User: A tryptophan on a strand marks the site this antibody Fv is designed against, on CutA, the periplasmic divalent cation tolerance protein of Granulibacter bethesdensis.

The target sequence is: MTEEKPVVVYATCADEEEARRIGRALIEACLAACVNMRPHTAIYRWNGQIEEGAEFGLLIKTTASQQEAAMALIRQMHSYELPGILCLHVAGGDPAYLQWICDNAGGQR

The starting design is: VH: QVQLQESGPGLVKPSQTLSLTCTVSAYSITSRYGWNWIRQHPGKGLEWIGYIKYDGSTNYNPSLKSRVTISRDTSKNQFSLKLSSVTAADTAVYYCARGGKSRGFASWGQGTTLTVSS VL: DIQMTQSPSSLSASVGDRVTITCRASQNIYSMLAWYQQKPGKVPKPLIYSASSLESGVPSRFSGSGSGTDFTLTISSLQPEDVATYFCHQGFGNTRTFGAGTKLELK

Structure prediction before any mutation:
């Protein structure tokens, strides 16, 4: 297939340092065009208890062909044995920006 | 802070199964971290044995995999190591440890010495 | 299966010396490397996680560097209490691997 589809992989990290190291690794491995890092507070139930804490989110702009490798790298570098990792479809966007994602994920041709 | 304590028999005869238990306090073994067994032979380095995760699944050191079982009792907040068909080469200090950042080991038990002797 | 080659196996240095210990992974482990200090009869003590981040309470004379396959632990000015065996450890894949250790002694 000559067409690439942009996707966003969303991952949550324990802290800023973890988010930065994973984000850098994804860019260096050519598995993402861009990674946005954002602090957030998570509220969730774990083993019957409601927990709350500061985390960092990663919005990882990549392609459908790279998404599995990107998620695999996140799993391998993550401190949690069950990290929050989601793949989100991109319903649309600015054509030039979508093309930029596709050109810059997966390395040089 | 999480505390880990190893317990076991101290002495095991060759060809038997060694069995160790790690009791964890101040933290649940069903958390998002892995729960590990590590050993150190006399005068030698550290050897990772394996871990058990929040869902009960395990990964083992390939060199020991055929002889290792790690299990847990979540009601007692404990996880255990069984190593079958032991020989003198299995004499070591055995540690339990919680996994953490970079999947290293930030929290360790005090270690328990296990001797394989007839 | 990821192998960790640690060097040197032993070294002697004087108080105040800069000490460097290296560790090489058989494949890319990104930053998934930790360093431990172990004194005789004691449990290993975490020093460094994620290749370069100091554990809480570790003196600032300790530092870690590297990524990928080549990693270094540095003690900028050796103190008598730093006499110990040092281990690196990789946590990247589904397995965990320690280096063989470096025994550090005073001259």
């Amino acid at each position: 297939m000559t067409e690439e589809k942009p996707v966003v992989v969303y991952a949550t990290c324990a802290d800023e340092e973890e988010a930065r190291r994973i984000g850098r690794a994804l860019i260096e491995a050519c598995l993402a065009a861009c990674v946005n890092m954002r602090p957030h507070t998570a509220i969730y139930r774990w083993n019957g208890q409601i927990e709350e804490g500061a985390e960092f989110g990663l919005l990882i702009k990549t392609t459908a062909s790279q998404q599995e490798a990107a998620m695999a790298l996140i799993r391998q570098m993550h401190s949690y044995e069950l990290p929050g990792i989601l793949c989100l479809h991109v319903a649309g966007g600015d054509p030039a920006y979508l093309q930029w994602i596709c050109d810059n994920a997966g390395g040089q041709r | 802070q999480v505390q880990l304590q190893e317990s076991g028999p101290g002495l095991v005869k060759p060809s038997q199964t060694l069995s160790l238990t790690c009791t964890v306090s101040a933290y649940s073994i069903t958390s998002r971290y892995g729960w590990n067994w590590i050993r150190q032979h006399p005068g030698k380095g550290l050897e990772w044995i394996g871990y058990i995760k929040y869902d009960g699944s395990t990964n083992y050191n390939p060199s020991l995999k055929s002889r290792v079982t790690i299990s847990r009792d979540t009601s007692k907040n404990q996880f255990s190591l069984k190593l079958s068909s032991v020989t003198a080469a299995d004499t070591a200090v055995y540690y339990c440890a919680r996994g953490g950042k970079s999947r290293g080991f930030a929290s360790w038990g005090q270690g328990t010495t296990l001797t394989v002797s007839s | 299966d990821i192998q960790m080659t640690q060097s040197p196996s032993s070294l002697s240095a004087s108080v105040g010396d800069r000490v460097t210990i290296t560790c090489r992974a058989s494949q890319n482990i990104y930053s998934m490397l930790a360093w431990y200090q172990q004194k005789p009869g004691k449990v290993p003590k975490p020093l460094i996680y994620s290749a370069s981040s100091l554990e809480s309470g570790v003196p600032s004379r300790f530092s870690g560097s590297g990524s990928g396959t080549d990693f270094t632990l540095t003690i900028s000015s050796l103190q008598p209490e730093d006499v110990a065996t040092y281990f690196c450890h990789q946590g990247f894949g589904n397995t965990r691997t320690f280096g063989a250790g470096t025994k550090l002694e005073l001259k």

How should I read the comparisons?

Model: The structures are predicted and the outcomes are computed from their interfaces, so nothing here is measured. Each round mutates the baseline, the best design so far, and is compared with it. HC and LC mark the antibody's heavy and light chains, and residues with neither label belong to the target. Numbering runs sequentially along each chain.

User: What do LC S31D and LC M32I do in CDR-L1?

Model: Together they are expected to reduce affinity. LC M32 rests against M77 on a target helix, while LC S31 only grazes R21 and M77. Branched isoleucine may lack methionine's flexible reach, but the variant cannot be placed reliably and neither mutation is isolated. The baseline stays.

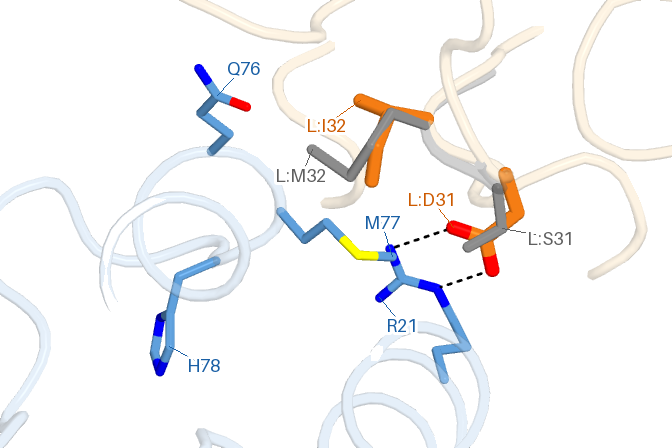
LC M32I and LC S31D near target R21 and M77, with old side chains gray, new ones orange and target residues blue. Only one of the repeated predictions is pictured each time, with dashes for its possible hydrogen bonds; the discussion ignores those that don't recur across predictions.

User: And HC R103Q in CDR-H3?

Model: The modelled interaction gets much weaker, so arginine stays. It hydrogen-bonds to the backbone of R75 and H78 and forms a salt bridge with E81 in a target loop. The variant's pose is uncertain, but neutral glutamine cannot make that bridge, which may matter in this baseline.

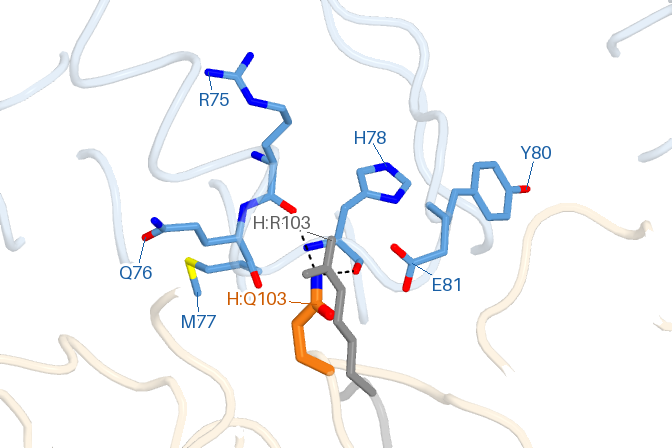
HC R103Q beside target R75, H78 and E81.

User: How about HC R32T with HC Y51T?

Model: The predicted effect is strongly negative, and both are dropped. HC R32, in CDR-H1, lies against Y44, W46 and Y80, hydrogen-bonds to Y44, pairs with E55 and bonds backbone to backbone with E81. HC Y51, in CDR-H2, just brushes E81. No dependable pose emerges, though losing arginine's reach and charge is a plausible cause.

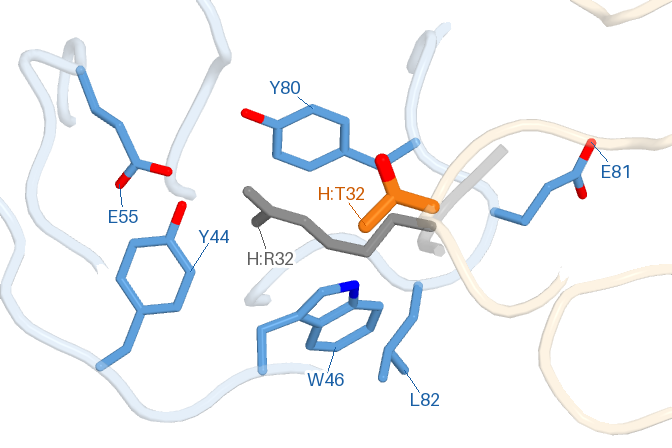
HC R32T with target Y44, W46, E55 and Y80.

User: What happens with HC Y54S?

Model: This variant is predicted to bind more weakly and is set aside. The CDR-H2 tyrosine sits against W46, E81 and L82. Serine is probably too small to cover that largely nonpolar patch, although the model cannot settle where the variant sits.

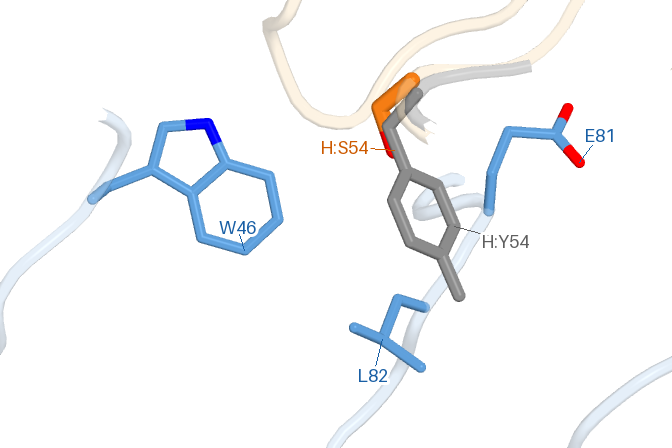
HC Y54S next to target W46, E81 and L82.

User: What about LC F92H in CDR-L3?

Model: The modelled interaction gets weaker. Phenylalanine leans on L73 and Q76 in a target helix, and a smaller, more polar ring presumably suits the leucine less well. Histidine's own contacts are unresolved, and phenylalanine stays.

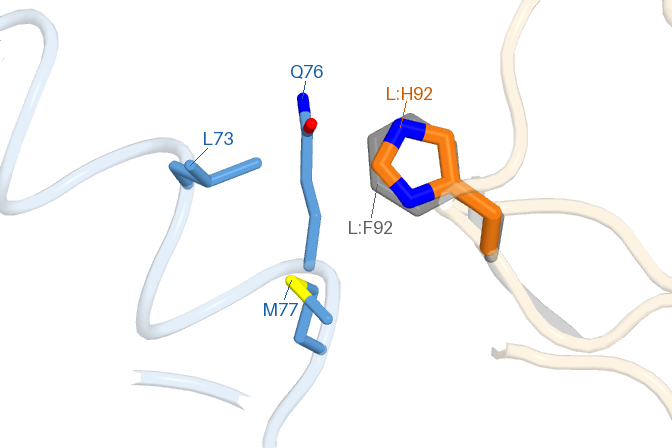
LC F92H by target L73, Q76 and M77.

User: Suppose CDR-H1 takes HC S31Q and HC R32M?

Model: That pair is expected to reduce affinity and is not kept. HC S31 only skims W46 and N47. Methionine retains some of arginine's length but cannot reproduce its salt bridge with E55. That may explain the loss, but with no reliable pose, the glutamine could also contribute.

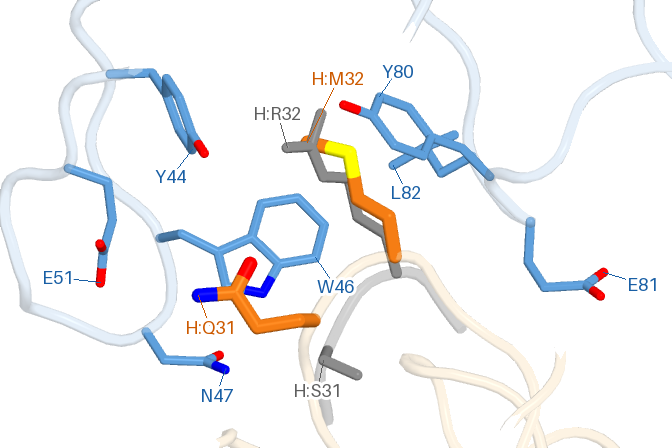
HC R32M and HC S31Q near target Y44, W46, N47 and Y80.

User: What of HC K53S plus LC Y49E?

Model: The variant is predicted to bind far more weakly, leaving the baseline in place. HC K53, in CDR-H2, lies against E81, and framework residue LC Y49 hydrogen-bonds to E17. The mutations remove a positive charge near one glutamate and add a negative charge near another. Either could hurt, and the pose is too uncertain to tell.

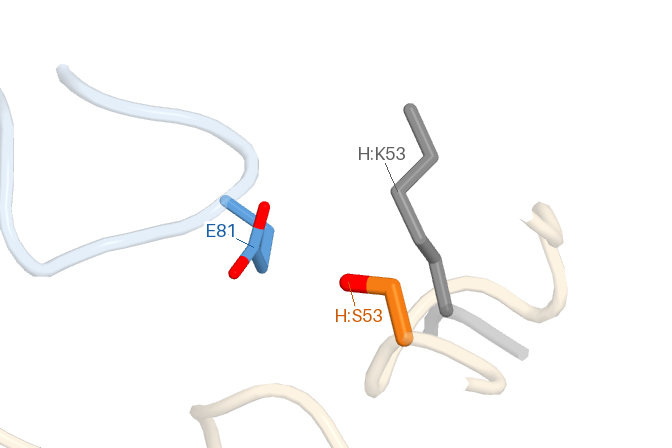
HC K53S beside target E81.

User: And HC R103Q combined with LC M32L?

Model: The predicted effect is strongly negative, and neither is carried forward. The E81 salt bridge from HC R103 is given up and the side chain against M77 changes, with no trustworthy pose resulting. HC R103Q alone already produces a large predicted loss, so this says little about leucine.

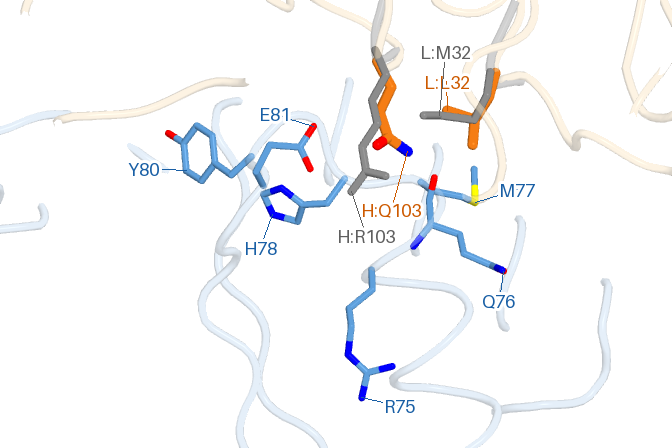
HC R103Q and LC M32L, laid onto the baseline pose, near target M77, H78 and E81.

User: What does HC T30Y do in CDR-H1?

Model: It is expected to enhance affinity, and it enters the baseline. Threonine hydrogen-bonds to N47, and its backbone bonds to both W46 and N47. Tyrosine keeps only the backbone bond to W46 but lays its ring against both residues. That added surface seems to outweigh the lost bonds, even though HC R103 also loses its salt bridge with E81.

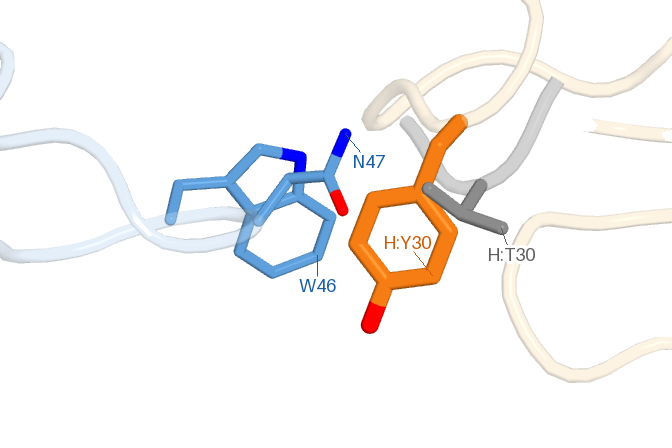
HC T30Y with target W46 and N47.

User: How do HC Y33H and HC G100A fare?

Model: The modelled interaction gets weaker, so the baseline holds. HC Y33, in CDR-H1, covers S79 and Y80, whereas histidine only grazes E81. In CDR-H3, alanine rests on S79, which glycine hardly reaches. HC K101 trades its D15 salt bridge for bonds to the backbone of R75, H78 and Y80. HC R103 loses its bond to R75, and HC Y51 loses its packing on E81. The new contacts apparently fail to compensate, though the two mutations cannot be separated.

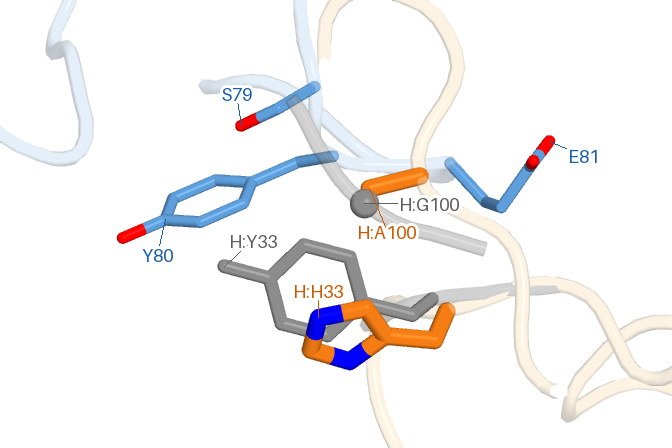
HC Y33H and HC G100A beside target S79, Y80 and E81.

User: What about HC Y54A with LC S31L?

Model: These are expected to reduce affinity sharply and are discarded. Alanine removes the ring against W46, E81 and L82, while leucine adds nonpolar bulk near charged R21. The new contacts are unknown. The result agrees with HC Y54S in suggesting that the ring matters, but leucine may share responsibility.

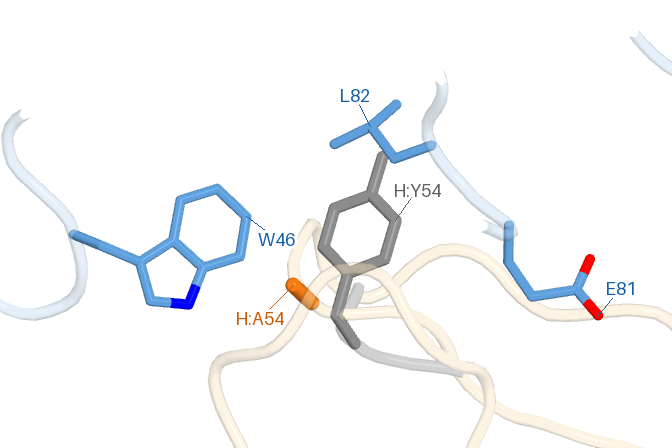
HC Y54A near target W46, E81 and L82.

User: And HC G34V together with LC M32F?

Model: The predicted effect is heavily negative, so both original residues remain. HC G34, in CDR-H1, sits just within reach of E81, perhaps with no room for valine. A rigid ring may also fit M77 less well than methionine does. Without a credible pose, both explanations are tentative.

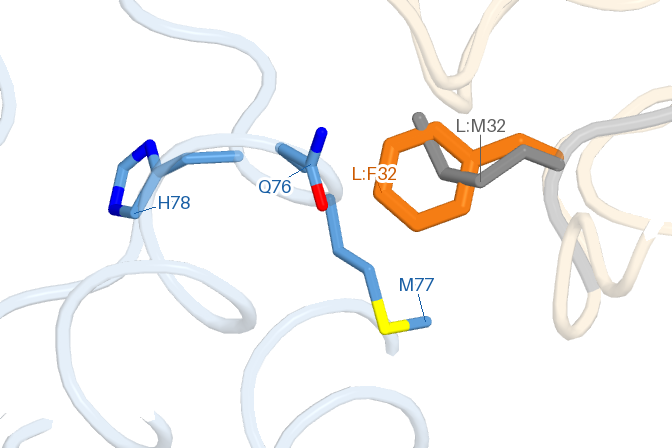
LC M32F, laid onto the baseline pose, by target Q76, M77 and H78.

User: What comes of HC Y51K and HC G104R?

Model: This design is predicted to bind more tightly and becomes the baseline. HC Y51 rests against E81, whereas lysine forms a salt bridge with it. HC position 104, in CDR-H3, makes no lasting target contact before or after. Elsewhere, the backbone of HC G34 bonds to E81, LC G93 bonds backbone to backbone with Q76, and LC M32 replaces LC S50 in packing against R21. Giving E81 a charged partner again is the likeliest explanation, but an indirect effect of the arginine remains possible.

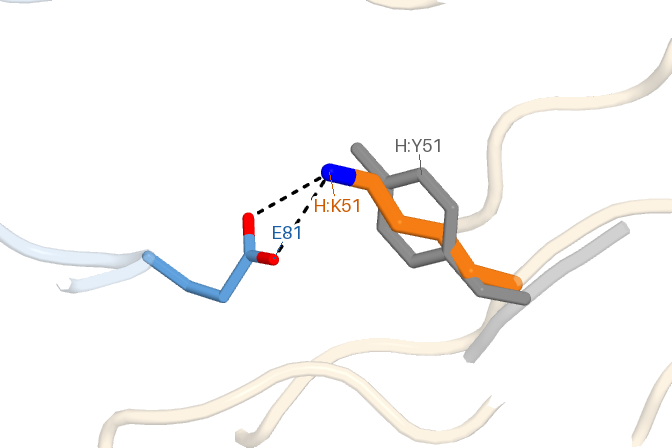
HC Y51K with target E81.

User: What does HC R32E do?

Model: The modelled interaction gets far weaker, and arginine stays. Glutamate keeps the packing against Y80 and the backbone bond with E81. It loses the E55 salt bridge, the hydrogen bonds to Y44 and Y80, and the packing against Y44. HC Y30 also comes off W46, and HC G34 loses its bond to E81. This single mutation suggests that the aromatic patch beside acidic E55 prefers a long, positive side chain.

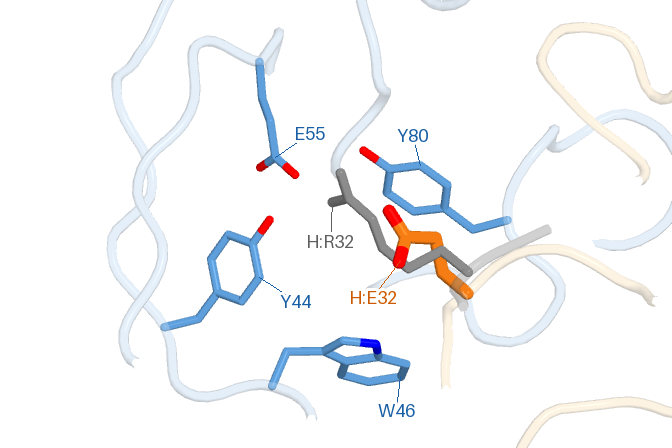
HC R32E among target Y44, W46, E55 and Y80.

User: How about LC S31D with LC M32R?

Model: The predicted effect is positive, and both join the baseline. Aspartate keeps serine's contact with R21 and adds a salt bridge. Arginine, like methionine, lies along M77, and it also hydrogen-bonds to that residue's backbone. It no longer packs against R21 and brings a like charge close to it, which the aspartate may offset. HC K101 gains a salt bridge with E17, while the backbones of HC S102 and LC S50 bond to S79 and R21, respectively. LC S31D fares poorly alongside LC M32I in an earlier baseline, so the gain belongs to this pair in this setting.

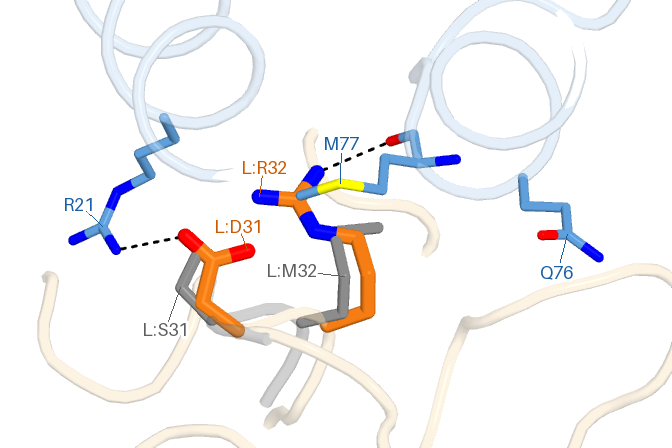
LC M32R and LC S31D beside target R21, Q76 and M77.

User: And HC T58A with HC R103Q?

Model: Predicted affinity is essentially unchanged, so the baseline stands. HC position 58, in CDR-H2, has no persistent target contact either way. HC R103 bonds to the backbone of R75, Q76 and H78 and rests on Q76, whereas glutamine bonds to the backbone of H78 and S79. The contrast with the earlier HC R103Q rounds may arise because HC K51 now supplies the E81 salt bridge, although HC T58A is not tested separately.

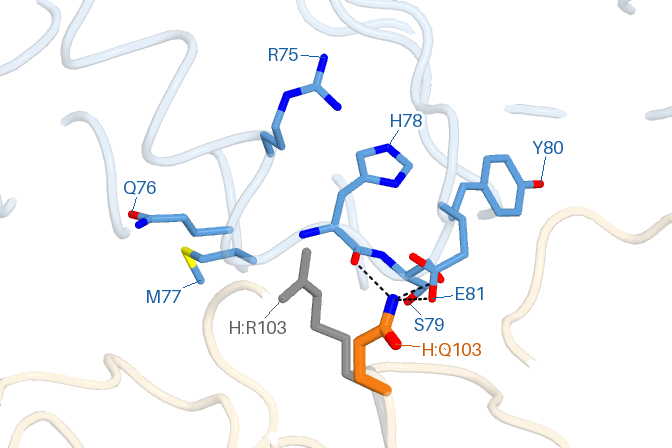
HC R103Q with target R75, Q76, H78 and S79.

User: Which design comes out best, and what does this target want?

Model: The best carries HC T30Y, HC Y51K, HC G104R, LC S31D and LC M32R. It is predicted to bind far more tightly than the start, with moderate confidence in the modelled interface.

Its sequence is: VH: QVQLQESGPGLVKPSQTLSLTCTVSAYSIYSRYGWNWIRQHPGKGLEWIGKIKYDGSTNYNPSLKSRVTISRDTSKNQFSLKLSSVTAADTAVYYCARGGKSRRFASWGQGTTLTVSS VL: DIQMTQSPSSLSASVGDRVTITCRASQNIYDRLAWYQQKPGKVPKPLIYSASSLESGVPSRFSGSGSGTDFTLTISSLQPEDVATYFCHQGFGNTRTFGAGTKLELK

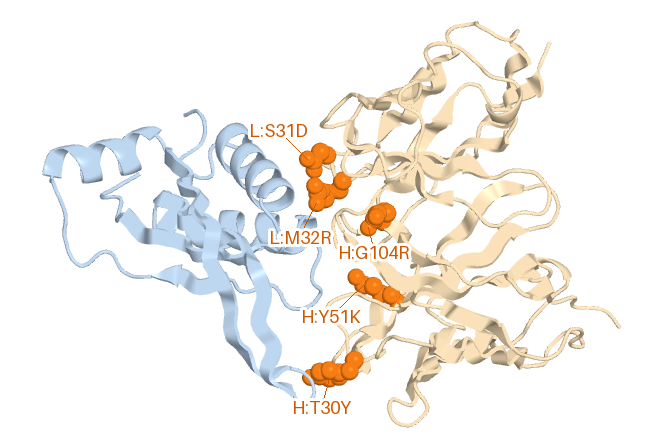
The whole final complex, with the target pale blue, the binder pale orange and side chains that differ from the start as orange spheres.

The predictions favor aromatic rings at HC positions 30 and 54 against W46, and phenylalanine at LC position 92 against L73. On evidence from paired mutations, they also favor tyrosine at HC position 33 over S79 and Y80.

Among charged residues, they favor arginine at HC position 32 for E55 and its aromatic neighbors, and a positive partner for E81, here HC K51. With that lysine present, HC position 103 appears to accept either arginine or glutamine for bonding to the target backbone. On the light chain, they favor LC D31 and LC R32 together, against R21 and M77.

The predictions argue against shrinking HC Y54, making LC F92 more polar, or removing or reversing the charge of HC R32. Less certainly, they disfavor bulk at HC position 34, branched or aromatic side chains at LC position 32, and an acid facing E17.